# Designing a nanobody against ClgR

The target is the transcriptional regulator ClgR from Mycobacteriales.

Target sequence: MNVALVDDPVRVGATVRALRESNGWALGKFSSVIGMSHGHLANIEAGRKRCTPEMARKIADVLGVPLAAITTGIAPEVIAG

Starting nanobody, numbered sequentially rather than by an antibody scheme: QVQLVESGGGLVQPGGSLRLSCAASGSLFSRMNVGWYRQAPGEQRESVASMLAKGLTFYADSVKGRFTISRDNAKNTVALQMNSLKPEDTAVYYCHALLPLEDSVRKYWGQGTQVTVSS

Computed backbone of the complex, before any changes:
Amino acid sequence: MNVALVDDPVRVGATVRALRESNGWALGKFSSVIGMSHGHLANIEAGRKRCTPEMARKIADVLGVPLAAITTGIAPEVIAG
Amino acid sequence: QVQLVESGGGLVQPGGSLRLSCAASGSLFSRMNVGWYRQAPGEQRESVASMLAKGLTFYADSVKGRFTISRDNAKNTVALQMNSLKPEDTAVYYCHALLPLEDSVRKYWGQGTQVTVSS
């Protein structure tokens, strides 16, 4: 069973980037803190790849924000209506 | 090191209000992301409100419109105004601070203050 963030990946990526930059972190430093490759994080921030629910929870924890700061919900990916 | 001390918890009736306060030690407070978490018995601790050092605020969906986070960098305090309280808000509330460093983060927790919403 796959679950996904319900939000547009471009919007999620922009939010993650804004939060990272507001804390003064370069992309490489933040990727190291959250345990993600530099390229993968760059793709998430640009909206080229989806941020998984697991990664969204990790990002929110590292930033000290509620998960609601990053996403409005998590739903099964397989059944899109 | 930073120490956080909460106050303002207590027993209140549904629909009532409480204001939690958290005093932080040290000179780095204005650089910290601060916030409030809560934990009800048998549940995981959850973030309810946060404020970044630059002033952006975030709320859990369950508290939006009812809770307001504020901070006072001159007094090294962060507060949570809790209005329209519901029994579901009953929990231990923890003050939390996060200091971003060049290649890591430092997290600090208070000891918690009990909020009980009951008739």

All structures and outcomes here are computed predictions, not measurements.

## Mutant 1

What happens with S50->F and K54->Q in the binder's CDR2, plus S104->I in CDR3?

Result: The mutant ranks worse than the starting design, the first incumbent. S50 sits against target V65 and K54 against target S22, while S104 is peripheral. The mutant has no reliable modelled pose. Phenylalanine may crowd V65, but its effect is not isolated.

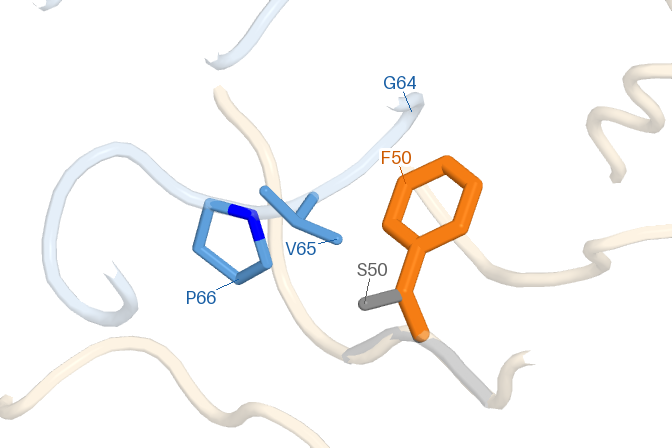
S50->F overlaid on the earlier pose near target G64, V65 and P66, with the old side chain gray, the new orange and target residues blue. Dashes in these pictures mark polar contacts in a single prediction; a bond that most other predictions lack is treated as absent in the text.

## Mutant 2

How does the binder fare with L52->G, K54->A and L98->K?

Result: It ranks worse. In the incumbent, L52 grazes a largely nonpolar patch, K54 meets target S22 and L98 rests on target L63. The mutant cannot be placed confidently; trimming two side chains and putting a charge beside a leucine could each contribute.

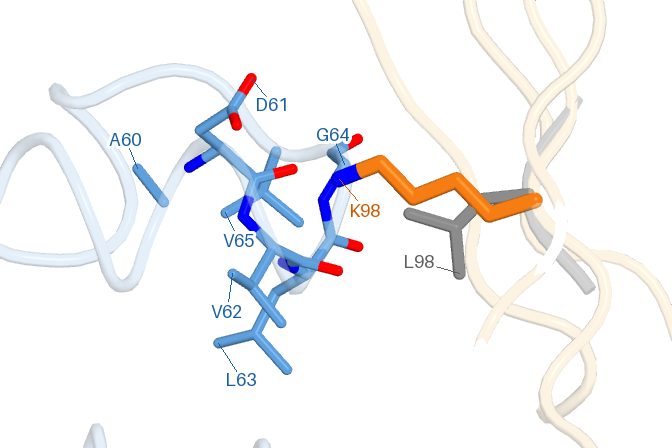
L98->K overlaid on the earlier pose, beside target A60 through V65.

## Mutant 3

Does the conservative CDR3 substitution K107->R matter?

Result: It ranks better and becomes the incumbent. Like lysine, arginine forms a salt bridge with target D61 and a hydrogen bond to its backbone, but it also packs against that residue. Its broad, flat guanidinium group probably fits the site more fully, although binder L98 loosens its contact with target L63.

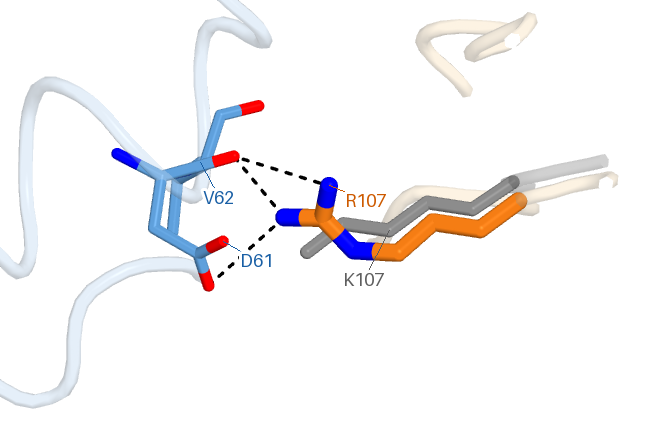
K107->R beside target D61 and V62.

## Mutant 4

What follows from F58->V, Y59->I and H96->T?

Result: This combination ranks far worse, with no dependable pose. Binder F58 spans target L19, V65, P66 and A69, whereas Y59 and H96 make only glancing contacts. Valine is likely too small to cover that hydrophobic patch, though the other substitutions may share responsibility.

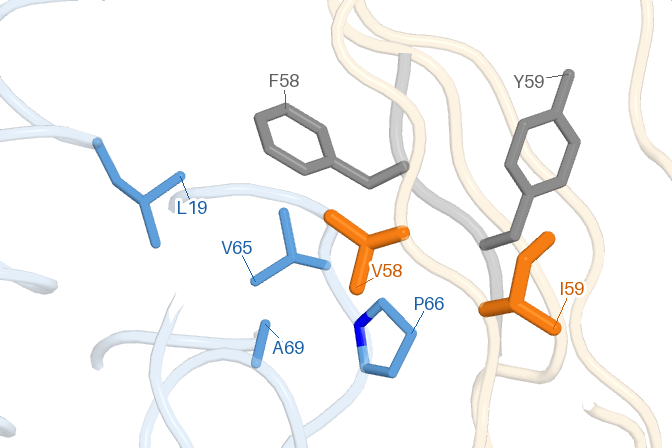
F58->V and Y59->I with target L19, V65, P66 and A69.

## Mutant 5

Where do N33->E, L98->I and R107->G leave the design?

Result: It ranks far worse. N33, in CDR1, hydrogen-bonds to target N23 and the backbone of target L63, while L98 touches only lightly. No convincing pose emerges for the mutant. Glycine cannot keep the salt bridge to target D61, and glutamate lacks asparagine's side-chain hydrogen-bond donor, so either could be costly.

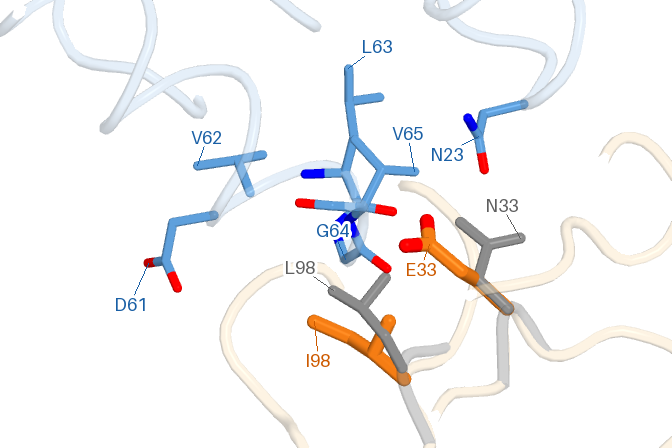
N33->E and L98->I overlaid on the earlier pose, near target N23 and D61 through V65.

## Mutant 6

How does CDR3 respond to P100->D, S104->A and V105->G?

Result: The mutant ranks worse. Binder P100 and V105 both lie against target W25, with P100 also meeting target N23; S104 only skims the surface. The new pose is uncertain, but stripping nonpolar contact from the tryptophan ring is a plausible cause.

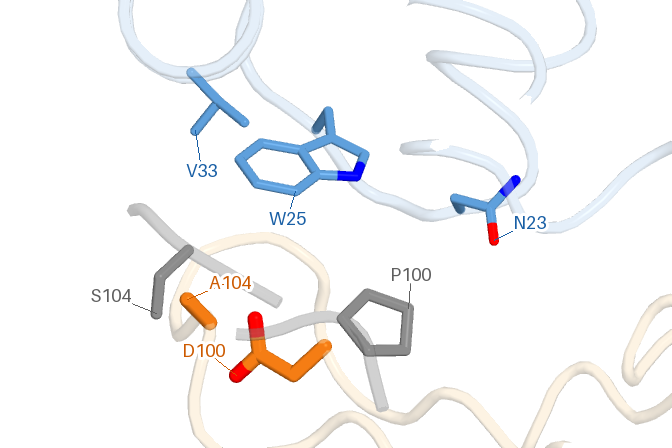
P100->D and S104->A with target N23, W25 and V33.

## Mutant 7

What does R107->F do on its own?

Result: It ranks far worse and yields no trustworthy pose. Phenylalanine is large and flat, but its ring offers target D61 neither a charge nor a hydrogen bond. This suggests that the position depends on polar chemistry more than bulk.

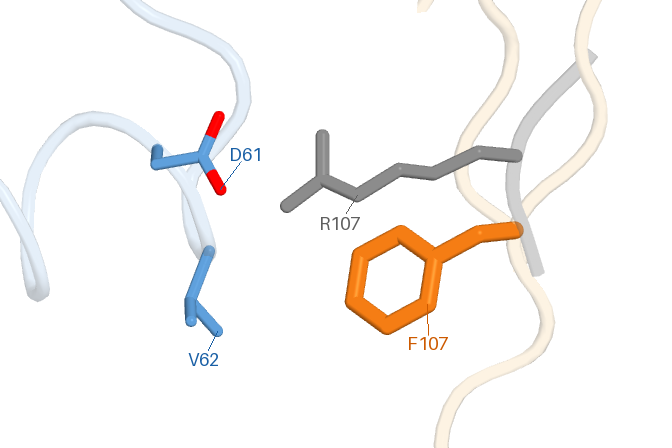
R107->F beside target D61 and V62.

## Mutant 8

What about E102->D, D103->S and R107->T together?

Result: They rank worse than the incumbent, where E102 forms a salt bridge with target K29 and D103 brushes target V33. The mutant's placement is unresolved. Short, neutral threonine cannot replace arginine's charge pairing with target D61, which may be explanation enough.

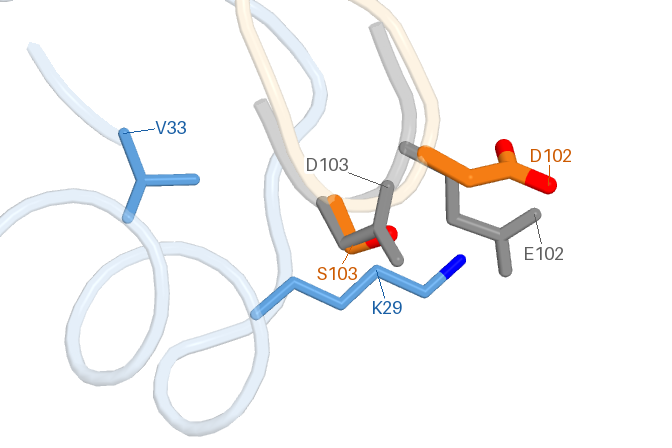
E102->D and D103->S with target K29 and V33.

## Mutant 9

Does L52->A alone change the ranking?

Result: Yes, it ranks far worse, without a reliable pose. L52 only grazes target L19, S22 and V65, so its contacts do not explain so large a drop. The leucine might support the shape of CDR2.

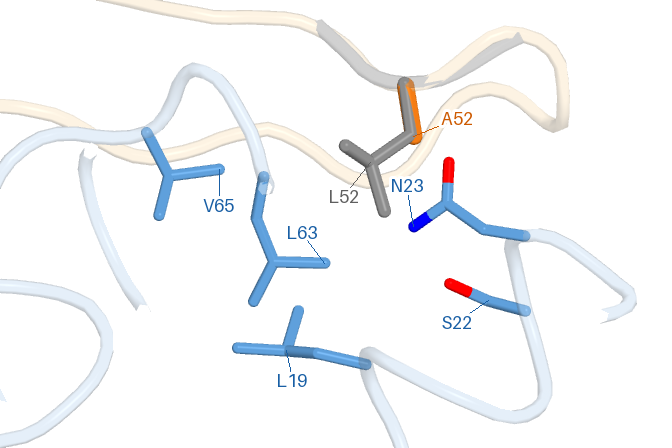
L52->A overlaid on the earlier pose, near target L19, S22, N23, L63 and V65.

## Mutant 10

How do L52->M, Y59->I and R107->V compare with the incumbent?

Result: They rank far worse, and the complex cannot be modelled with confidence. L52 and Y59 touch the target lightly, while R107 is closely paired with target D61. Losing that pair is a likely cause, though position 52 is also sensitive.

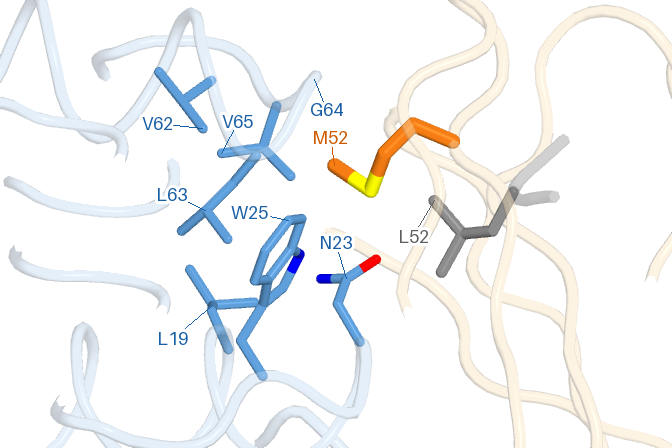
L52->M among target L19, N23, W25 and V62 through V65.

## Mutant 11

What does an added negative charge, S104->E, do?

Result: The ranking is about the same, and the incumbent stays. Serine skims target W25 and V33; glutamate just reaches target K29 without forming a salt bridge. The position seems too peripheral for the charge to matter.

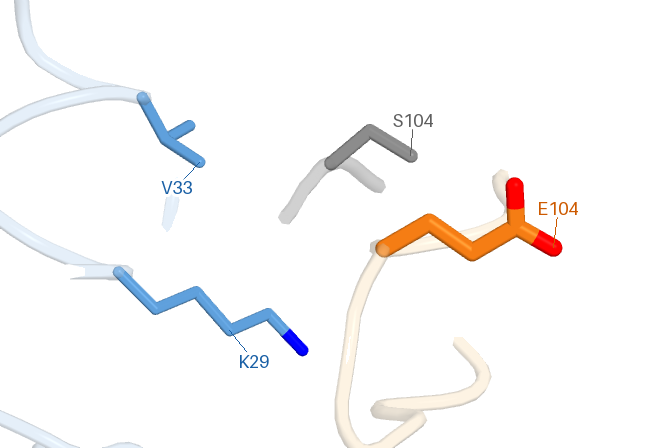
S104->E near target K29 and V33.

## Mutant 12

And the shorter side chain of L101->V?

Result: It ranks about level and is not kept. L101 hydrogen-bonds to target W25 through its own backbone, while valine retains only a light touch. Neither that bond nor the longer side chain appears decisive.

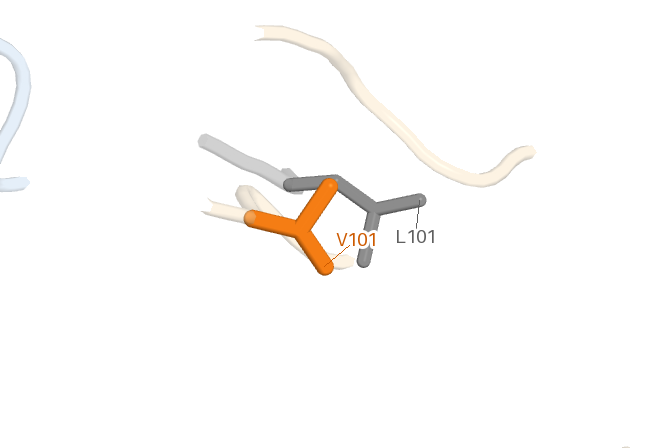
L101->V, with no target residue close enough to be drawn.

## Mutant 13

What comes of S50->A, P100->K and E102->D?

Result: The mutant ranks far better, and all three substitutions carry forward. A50 still packs against target V65, despite losing serine's hydrogen bond to the backbone of target G64. K100 keeps proline's contacts with target N23 and W25 and adds G24. D102 gives up the salt bridge to target K29, which pairs with binder D103 in this design.

Elsewhere, binder K54 and L56 reach target I79, and F58 reaches target I74. Lysine's long chain may suit the surface around W25, but no substitution can be credited alone.

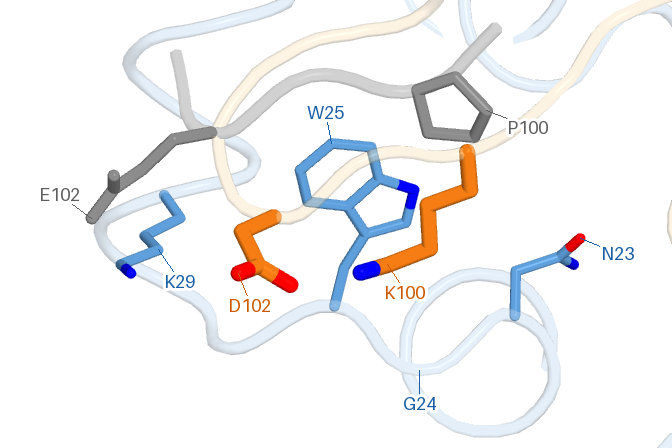
P100->K and E102->D with target N23, G24, W25 and K29.

## Mutant 14

How does this incumbent take N33->D, K100->T and S104->K?

Result: The mutant ranks far worse. D33 loses the hydrogen bonds to target N23 and L63, T100 keeps N23 but drops G24 and W25, and K104 finds no lasting contact. The salt bridges to target K29 and D61 also vanish. New hydrogen bonds from binder Y37 to target D61, and from R107 to the backbone of target V62, apparently do not compensate.

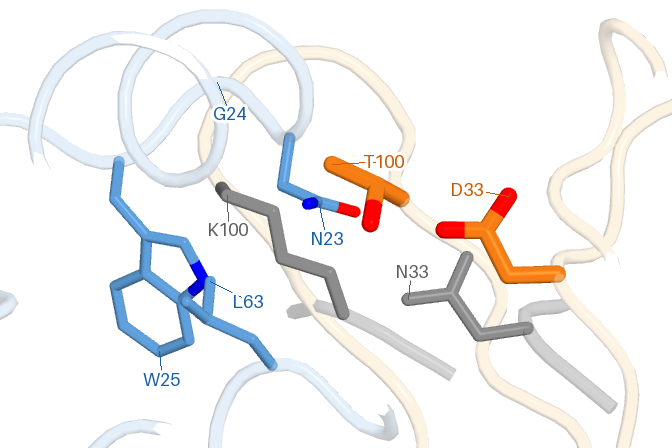
K100->T and N33->D with target N23, G24, W25 and L63.

## Mutant 15

What if the substitutions are N33->L, K100->R and R107->K?

Result: This set ranks far worse. L33 lies against target G64, but its side chain cannot make asparagine's hydrogen bonds. R100 stays on target G24 and W25 and bonds to the G24 backbone, while K107 keeps the polar links to target D61 without the packing. The losses at 33 and 107 are the likeliest causes.

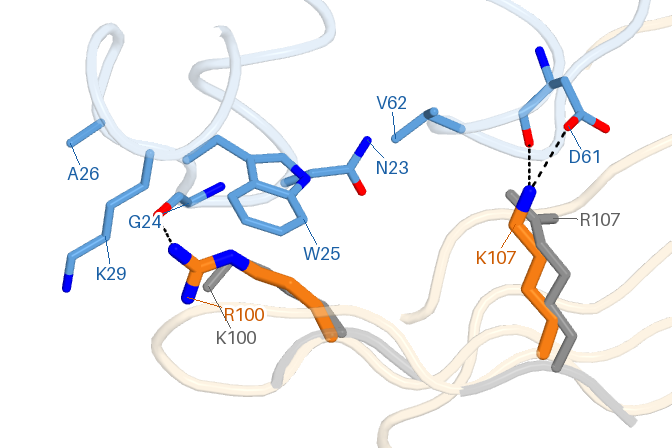
K100->R and R107->K with target N23 through A26, K29, D61 and V62.

## Mutant 16

Where do L52->I, L56->E and V105->I land?

Result: They rank better and give a new incumbent. I105 keeps target W25 and also reaches V62. I52 remains a light contact, and E56 leaves target I79. Binder K54 shifts from target I79 back to S22, and F58 loses target I74. Isoleucine's extra carbon may fill the space between W25 and V62, although its contribution is not isolated.

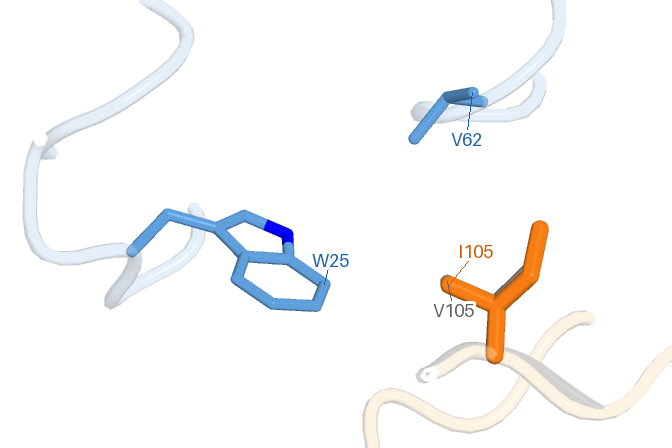
V105->I beside target W25 and V62.

## What the predictions favor

The best design is mutant 16, which ranks far better than the start and has a confidently predicted interface. It carries S50->A, L52->I, L56->E, P100->K, E102->D, V105->I and K107->R.

Final sequence: QVQLVESGGGLVQPGGSLRLSCAASGSLFSRMNVGWYRQAPGEQRESVAAMIAKGETFYADSVKGRFTISRDNAKNTVALQMNSLKPEDTAVYYCHALLKLDDSIRRYWGQGTQVTVSS

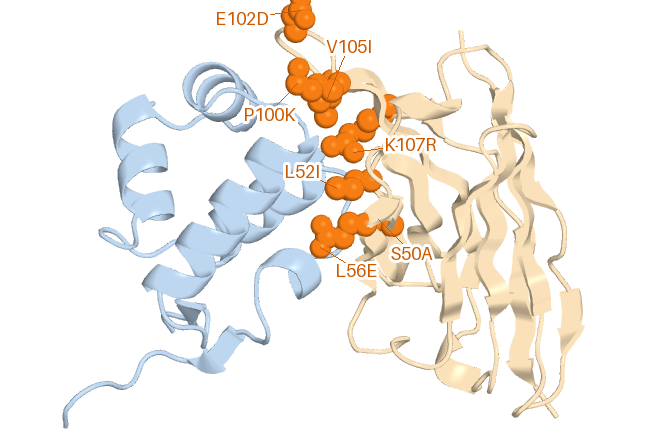
The final complex, with the target pale blue, the binder pale orange and side chains that differ from the start as orange spheres.

The predictions favor hydrophobic cover combined with specific polar contacts. Binder F58 spreads an aromatic ring over target L19, V65, P66 and A69, with small S47 and A50 alongside and K54 against target S22. Long K100 and branched, nonpolar I105 flank target W25. Arginine at 107, paired with target D61, is the preference best supported by single substitutions. The amide of N33 links target N23 and L63, and acidic D103 meets target K29.

Neutral residues at 107 and very small ones at 52 are disfavored. Combined substitutions also argue, less directly, against replacing N33, enlarging position 50, shrinking 58 or 105, or putting a short polar residue at 100. Valine at 101 and glutamate at 104 make little predicted difference.